# A nanobody against mRNA interferase

The surface that this nanobody covers on mRNA interferase is a patch of strands bordered by loops. The strands expose hydrophobic side chains and backbone groups, while one loop presents a pair of neighbouring arginines.

Target sequence: MPEYKRGDVWLANLNPVTGSEQGRTRPVIIIQNEIANEYSPVVIIAAMTTTVGSQKYPTEVHVSAPEGGLRRDSVILLNQIRTIDKKRLIERWGRLSPKTMKKLDEALKISLGLVPL

Starting nanobody: QVQLVESGGGLVQAGGSLRLSCAASRSIIPRVDVGWYRQAPGKQRELVADIDTDGSTVYADSVKGRFTIARDNAKNTAYLQMNSLKPEDTAVYYCNAIRLDSSDGPLWGQGTQVTVSS

The predicted pose of the binder on its target:
Amino acid sequence: MPEYKRGDVWLANLNPVTGSEQGRTRPVIIIQNEIANEYSPVVIIAAMTTTVGSQKYPTEVHVSAPEGGLRRDSVILLNQIRTIDKKRLIERWGRLSPKTMKKLDEALKISLGLVPL
Amino acid sequence: QVQLVESGGGLVQAGGSLRLSCAASRSIIPRVDVGWYRQAPGKQRELVADIDTDGSTVYADSVKGRFTIARDNAKNTAYLQMNSLKPEDTAVYYCNAIRLDSSDGPLWGQGTQVTVSS
């Protein structure tokens, strides 16, 4: 049985629901709690991009390859979270370090308005 | 159906070198990112090296300075040059090809054994 853990980096198929064309296969990070990871048919993930802008935003976390099995330097976008079916997860690439997960947790709290800027 | 075939594995003494090849059955190498992974018994599979279509490379810290990934688009082949081999490098090595901008999933080879004796 595959195990889904918070902080895991997975390659996922993120096809649009209707009519949209995008890069369809990309790495994502599981941000869902471990009880839901075990029992739910869905997972909550954050999107990642290799496009690096010149400005840093408090909802973004930079990760250098090869951390987490990433093949390129990436930015985790905590303002772009989704709930997806576990079937969309293709293969596990690795897991982010505890240090990166601390930064991710802060960015997520900011994104969701749980802490002041 | 596209197949990836690894070759060049074998038994080598510590400090030695091996060159792994990953050949594709169709002309896909110029259009994909190519990765080398390894898996030792009882361990998780790990990324060793990656080369994208633009020639940019990524290496695991444990192999930096010792391993070099390259592609030869004309021969439809990717290579992993492994120098200064250590017993810790003993693993099955897998080639992987992927286009991150497509709906296709990754393509895996069947693997080649590398054994480094002390």

Numbering runs sequentially along each chain and follows no antibody scheme. All structures and outcomes here are computer predictions of binding, not measurements.

At the start, the binder's D33 (CDR1) and D52 (CDR2) form salt bridges with target R72, and its D50 forms one with target R71. CDR3 lies against target L11 and T25, and framework W108 meets target E91. Each variant mutates the binder and is compared with the incumbent, the best design so far.

## Variant 1

L100->E/D101->Y alters two CDR3 residues: L100 grazes target L11, R24, T25 and W93, and D101 grazes target G23 and R24. The variant ranks worse and has no reliable pose. A charge near hydrophobic residues, or the loss of an acid near an arginine, could be responsible.

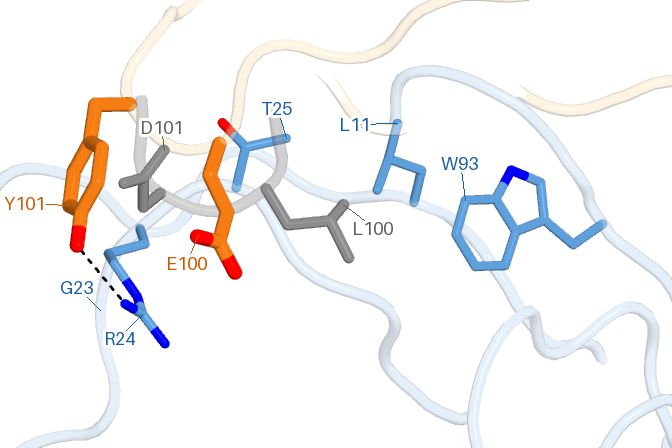
L100->E/D101->Y near target L11, G23, R24, T25 and W93, with old side chains gray, new ones orange and target residues blue. Only one of the repeated predictions is pictured each time, with dashes for its possible hydrogen bonds; only those that persist from model to model count as bonds in the text.

## Variant 2

V58->T/L100->W replaces a CDR2 valine resting on target A65 and P66 and the lightly engaged CDR3 leucine. The modelled interaction gets weaker, and its geometry is uncertain. Threonine keeps valine's shape but adds a hydroxyl that may suit this nonpolar spot poorly; tryptophan may also be too bulky.

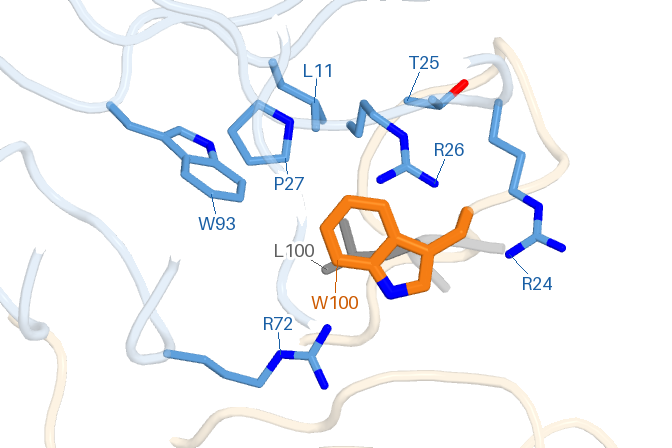
L100->W among target L11, R24, T25, R72 and W93.

## Variant 3

In D52->N/D101->I, the first aspartate pairs with target R72 and the second skims target G23 and R24. The combination is predicted to be harmful. Two acids leave a basic surface, but without a dependable pose neither mutation can be singled out.

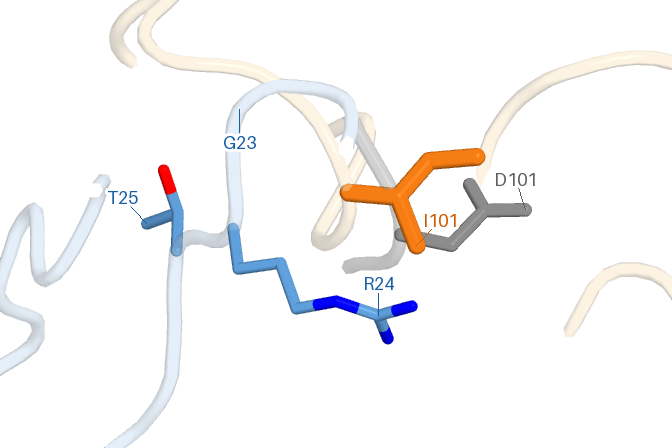
D101->I beside target G23, R24 and T25.

## Variant 4

D33->T/D50->E changes the binder's salt-bridge partners for target R72 and R71, respectively. It ranks worse, with no convincing placement. Threonine cannot supply the charge, and the longer glutamate may hold its carboxylate in the wrong place.

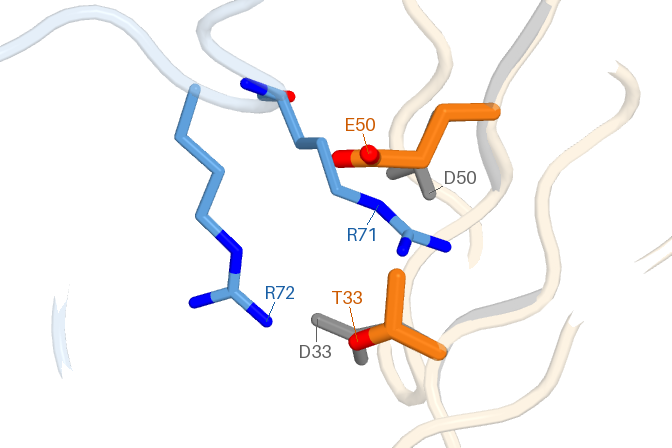
D33->T/D50->E near target R71 and R72, overlaid on the earlier design's pose.

## Variant 5

V58->N/D104->H exchanges the valine on target A65 and P66 and a CDR3 aspartate that brushes target T25. The modelled interaction weakens, and no clear pose emerges. This second polar substitution at binder position 58 suggests a preference for a nonpolar side chain, though histidine may contribute.

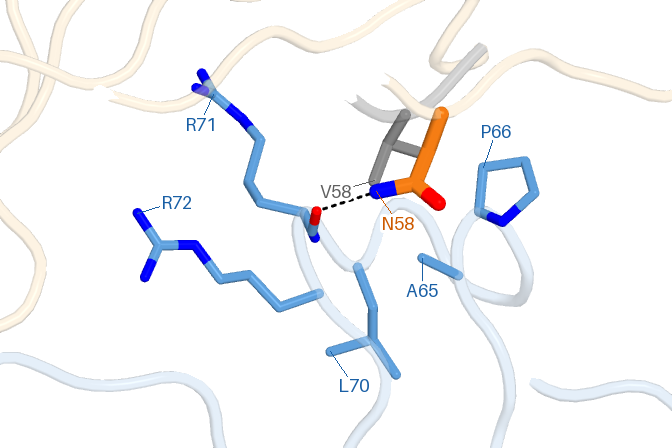
V58->N near target A65, P66, L70, R71 and R72.

## Variant 6

G35->I/Y59->R involves a CDR1 glycine just reaching target R71 and a CDR2 tyrosine just reaching target P66. The pair is predicted to be harmful, and the complex is poorly defined. Isoleucine may crowd R71, while arginine adds positive charge near an already basic loop.

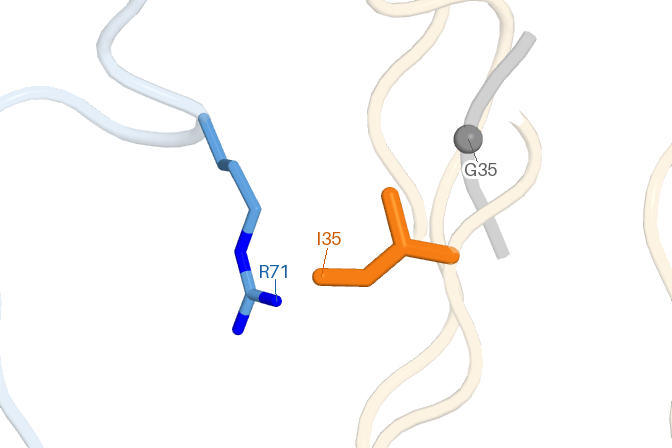
G35->I beside target R71.

## Variant 7

S102->P/G105->E falls in CDR3, where S102 makes a backbone hydrogen bond to target T25 and G105 has no lasting contact. The variant ranks worse and cannot be placed with confidence. Proline lacks a backbone NH and losing glycine restricts flexibility, so either could distort the loop.

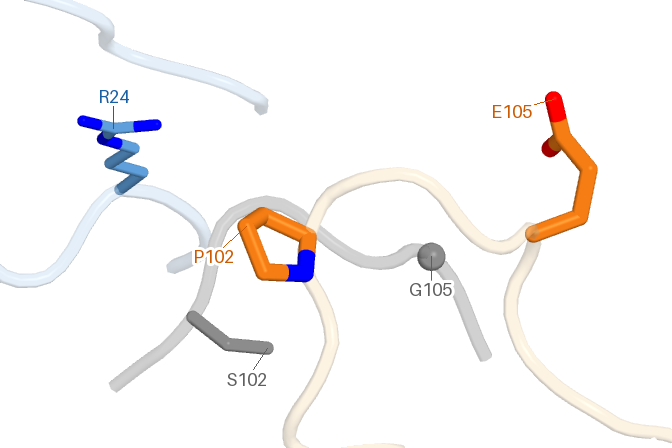
S102->P/G105->E with target R24, overlaid on the earlier design's pose.

## Variant 8

D52->S/P106->L replaces an acid paired with target R72 and a CDR3 proline lying on target L11. The modelled interaction gets weaker, leaving the pose unresolved. Leucine is also hydrophobic but lacks the ring that may hold CDR3 in shape; serine's share is unknown.

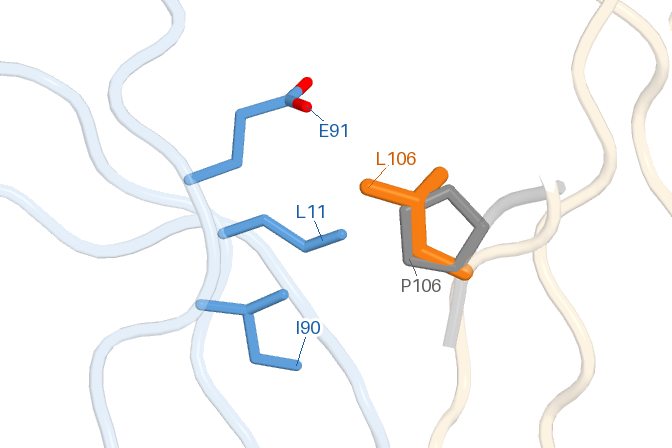
P106->L near target L11, I90 and E91.

## Variant 9

D52->G/D104->T changes the aspartate bridging to target R72 and the one brushing target T25. It ranks far better and becomes the incumbent. Both new residues make only light contact, but binder Y37 and S56 gain hydrogen bonds to target R71 and R72, respectively.

The salt bridge at binder position 52 is therefore dispensable here. Glycine may let the arginines settle differently, which asparagine and serine might not allow, although T104 could equally explain the gain.

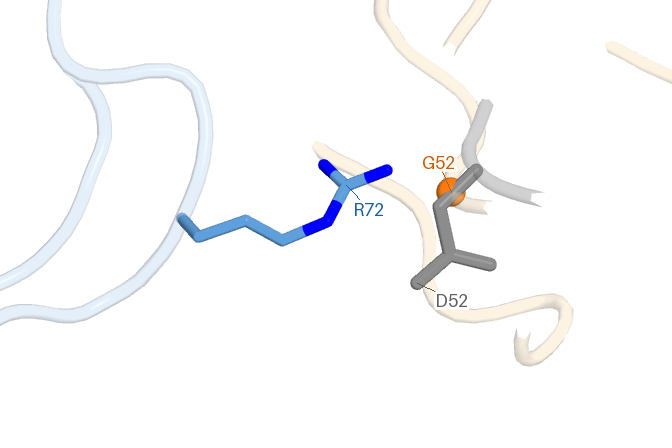
D52->G beside target R72.

## Variant 10

I98->L/S103->N modifies CDR3, where I98 contacts target L11, and S103 lies on target Q22 and bonds backbone to backbone with target G23. The modelled interaction gets stronger, and both mutations are carried forward.

Binder L98 reaches target R71 and W93 as well as L11, and binder N103 hydrogen-bonds to target N15. Leucine's more distant branch point plausibly fills the hydrophobic patch better. These contacts may offset the loss of the bonds from binder Y37 and S56.

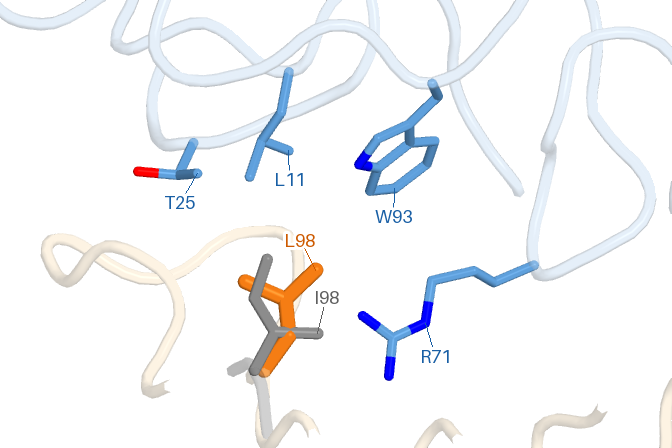
I98->L among target L11, T25, R71 and W93.

## Variant 11

G52->P/Y59->D replaces CDR2 residues in slight contact with target R72 and P66, respectively. The variant ranks far worse. Proline presses against R72 and binder D50 loses its salt bridge to that arginine, while D59 stays peripheral. The ring may obstruct a more valuable ion pair.

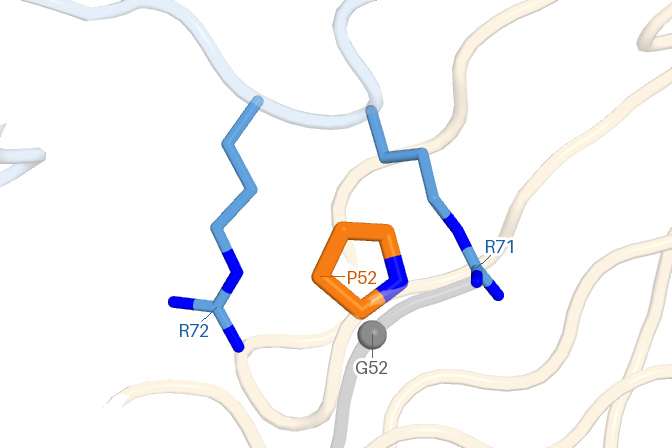
G52->P near target R71 and R72.

## Variant 12

D33->L/L98->N swaps out an acid paired with target R72 and the leucine against target L11, R71 and W93. The pair is predicted to be very harmful, and no trustworthy pose remains. Both probably mismatch their surroundings: a hydrocarbon faces a charge, and an amide faces a hydrophobic patch.

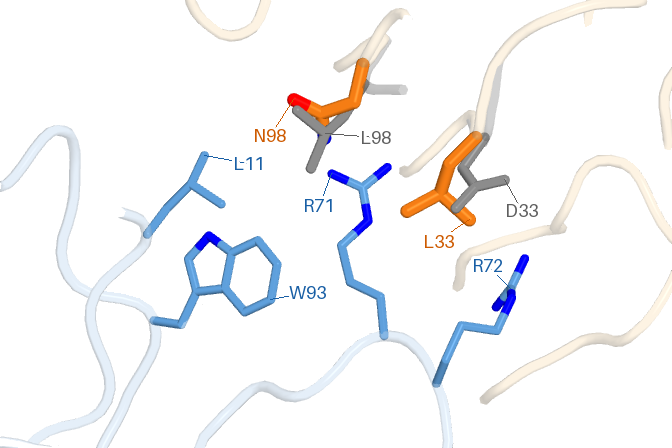
D33->L/L98->N with target L11, R71, R72 and W93, overlaid on the earlier design's pose.

## Variant 13

G35->S/S102->D changes the glycine bordering target R71 and the serine whose backbone bonds to target T25. The modelled interaction weakens. Binder S35 hydrogen-bonds to R71, and binder S56 and V58 gain contacts with the arginines, but D102 has no stable partner. Losing the backbone pairing seems to outweigh those additions.

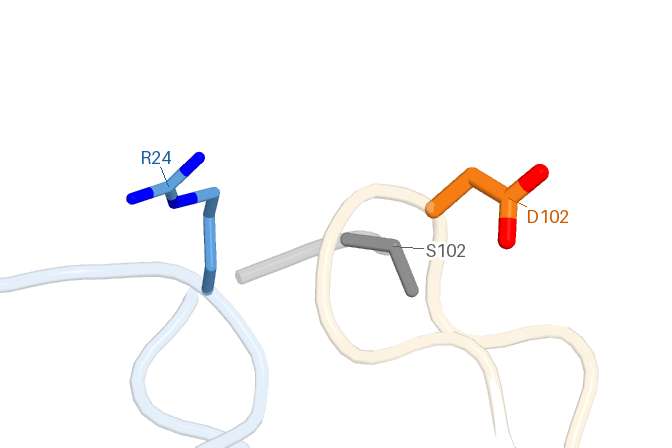
S102->D near target R24.

## Variant 14

S56->R/N96->P replaces a CDR2 serine at the fringe of target R72 and a CDR3 asparagine hydrogen-bonded to target R71. It ranks far worse, with no settled binding mode. The new arginine may repel R72, while proline removes the amide side chain and could disturb the base of CDR3.

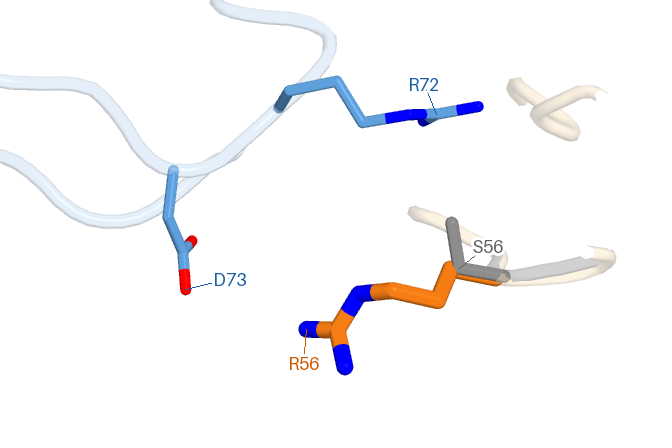
S56->R near target R72 and D73, overlaid on the earlier design's pose.

## Variant 15

L98->I/D101->G alters the leucine on target L11, R71 and W93 and an aspartate that now bridges to target R26 and makes backbone bonds with target R24 and T25. Together they are predicted to be harmless, ranking about level, and the incumbent stays.

Binder I98 keeps only L11, but binder L100 moves against W93, perhaps compensating. G101 loses the salt bridge yet retains both backbone bonds, suggesting that the main chain does much of the work here.

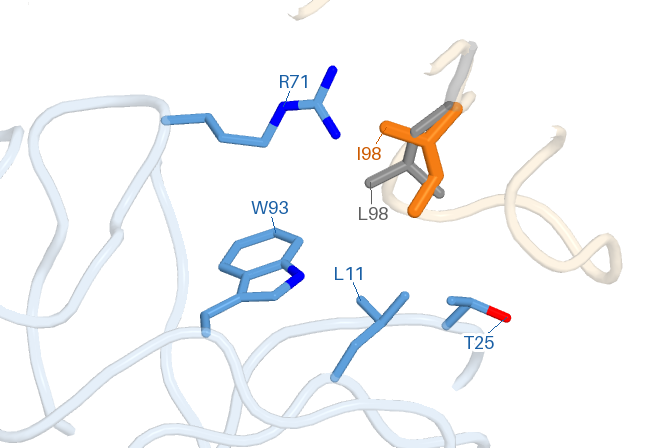
L98->I among target L11, T25, R71 and W93.

## Variant 16

V58->A/L98->K changes two hydrophobic contacts, one with target A65 and P66, the other with target L11, R71 and W93. The modelled interaction gets much weaker, and the pose is unreliable. Alanine offers less surface, and lysine probably brings an unwelcome charge beside R71.

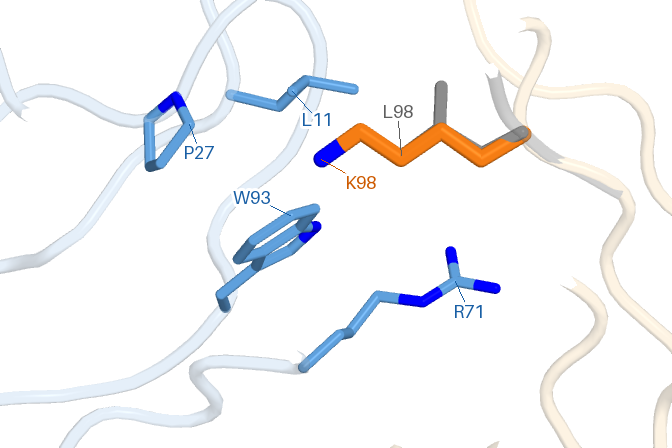
L98->K near target L11, P27, R71 and W93, overlaid on the earlier design's pose.

## Variant 17

G35->L/G52->Y adds side chains to two glycines that skirt target R71 and R72, respectively. The variant ranks far worse and finds no credible pose. The added bulk likely occupies space that the arginines need.

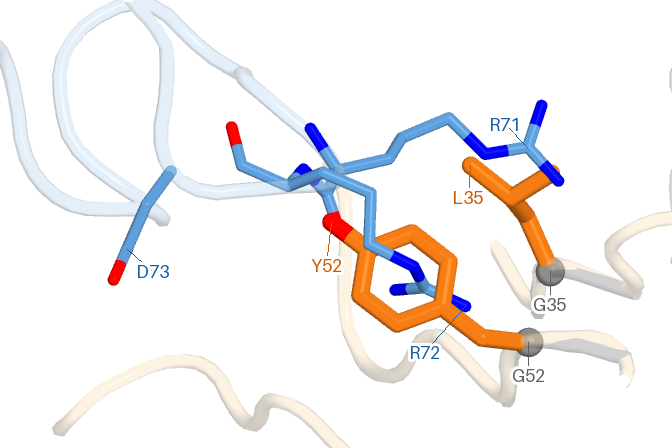
G35->L/G52->Y near target R71, R72 and D73, overlaid on the earlier design's pose.

## Variant 18

D33->E/D101->T replaces the acid paired with target R72 and the one engaging target R24, T25 and R26. The combination is predicted to be strongly harmful.

Binder E33 pairs with target R71 instead, and T101 merely brushes target Q22 and G23. Binder S102 loses its backbone pairing with target T25, and binder P106 leaves target I90. Binder V58 shifts from target P66 to R72, which binder S56 also engages. Since glycine preserved the backbone bonds at position 101, branched threonine or the longer E33 may be displacing CDR3.

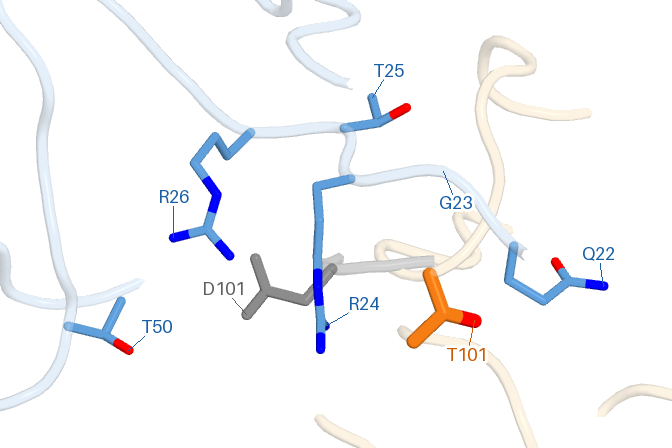
D101->T near target Q22, G23, R24, T25, R26 and T50.

## Variant 19

Y59->L/D101->E changes the tyrosine grazing target P66 and the aspartate engaging target R24, T25 and R26. The modelled interaction gets stronger, making this the incumbent.

Binder E101 keeps the T25 backbone pairing and R26 salt bridge, though not the R24 bond. It also lies along R26 and hydrogen-bonds to target T49 and T50, including the latter's backbone. Binder S56 and L100 gain contacts with target R72, while L59 remains marginal. Glutamate's extra reach is the likelier cause, but it is not tested alone.

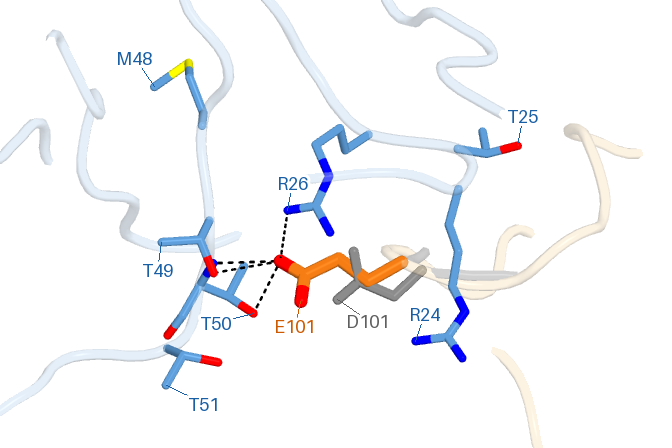
D101->E among target R24, T25, R26, T49 and T50.

## What this target wants

The best design is variant 19, carrying D52->G/Y59->L/I98->L/D101->E/S103->N/D104->T. It ranks far better than the start, and its predicted interface is confident.

Final nanobody: QVQLVESGGGLVQAGGSLRLSCAASRSIIPRVDVGWYRQAPGKQRELVADIGTDGSTVLADSVKGRFTIARDNAKNTAYLQMNSLKPEDTAVYYCNALRLESNTGPLWGQGTQVTVSS

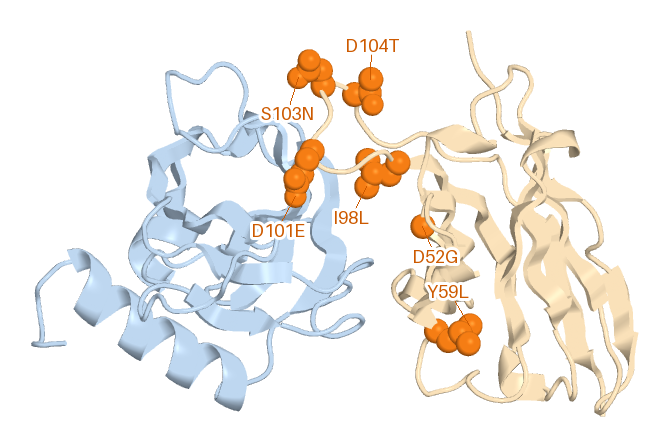
The whole final complex, with the target pale blue, the binder pale orange and side chains that differ from the start as orange spheres.

Around target R71 and R72, the predictions favor an acid at binder position 50, hydrogen-bonding side chains at 56 and 96, and glycines that leave room at 35 and 52. Binder D33 is not among the final design's main contacts, although every variant replacing it ranks worse.

They favor nonpolar residues over the hydrophobic surfaces: binder V58 on target A65 and P66, L98 on target L11 and W93, and P106 on target L11 and I90. Framework L47 and W108 add contacts with target R71 and E91, respectively, but are never varied.

In CDR3, they favor backbone bonds from binder positions 101, 102 and 104 to target T25, a glutamate at 101 reaching target R26, T49 and T50, and an amide at 103 facing target N15.

The predictions argue against bulk or positive charge beside the arginine pair, polar residues at binder positions 58 and 98, and substitutions that pull CDR3 off the T25 strand. Because every variant changes two residues, each preference remains an inference.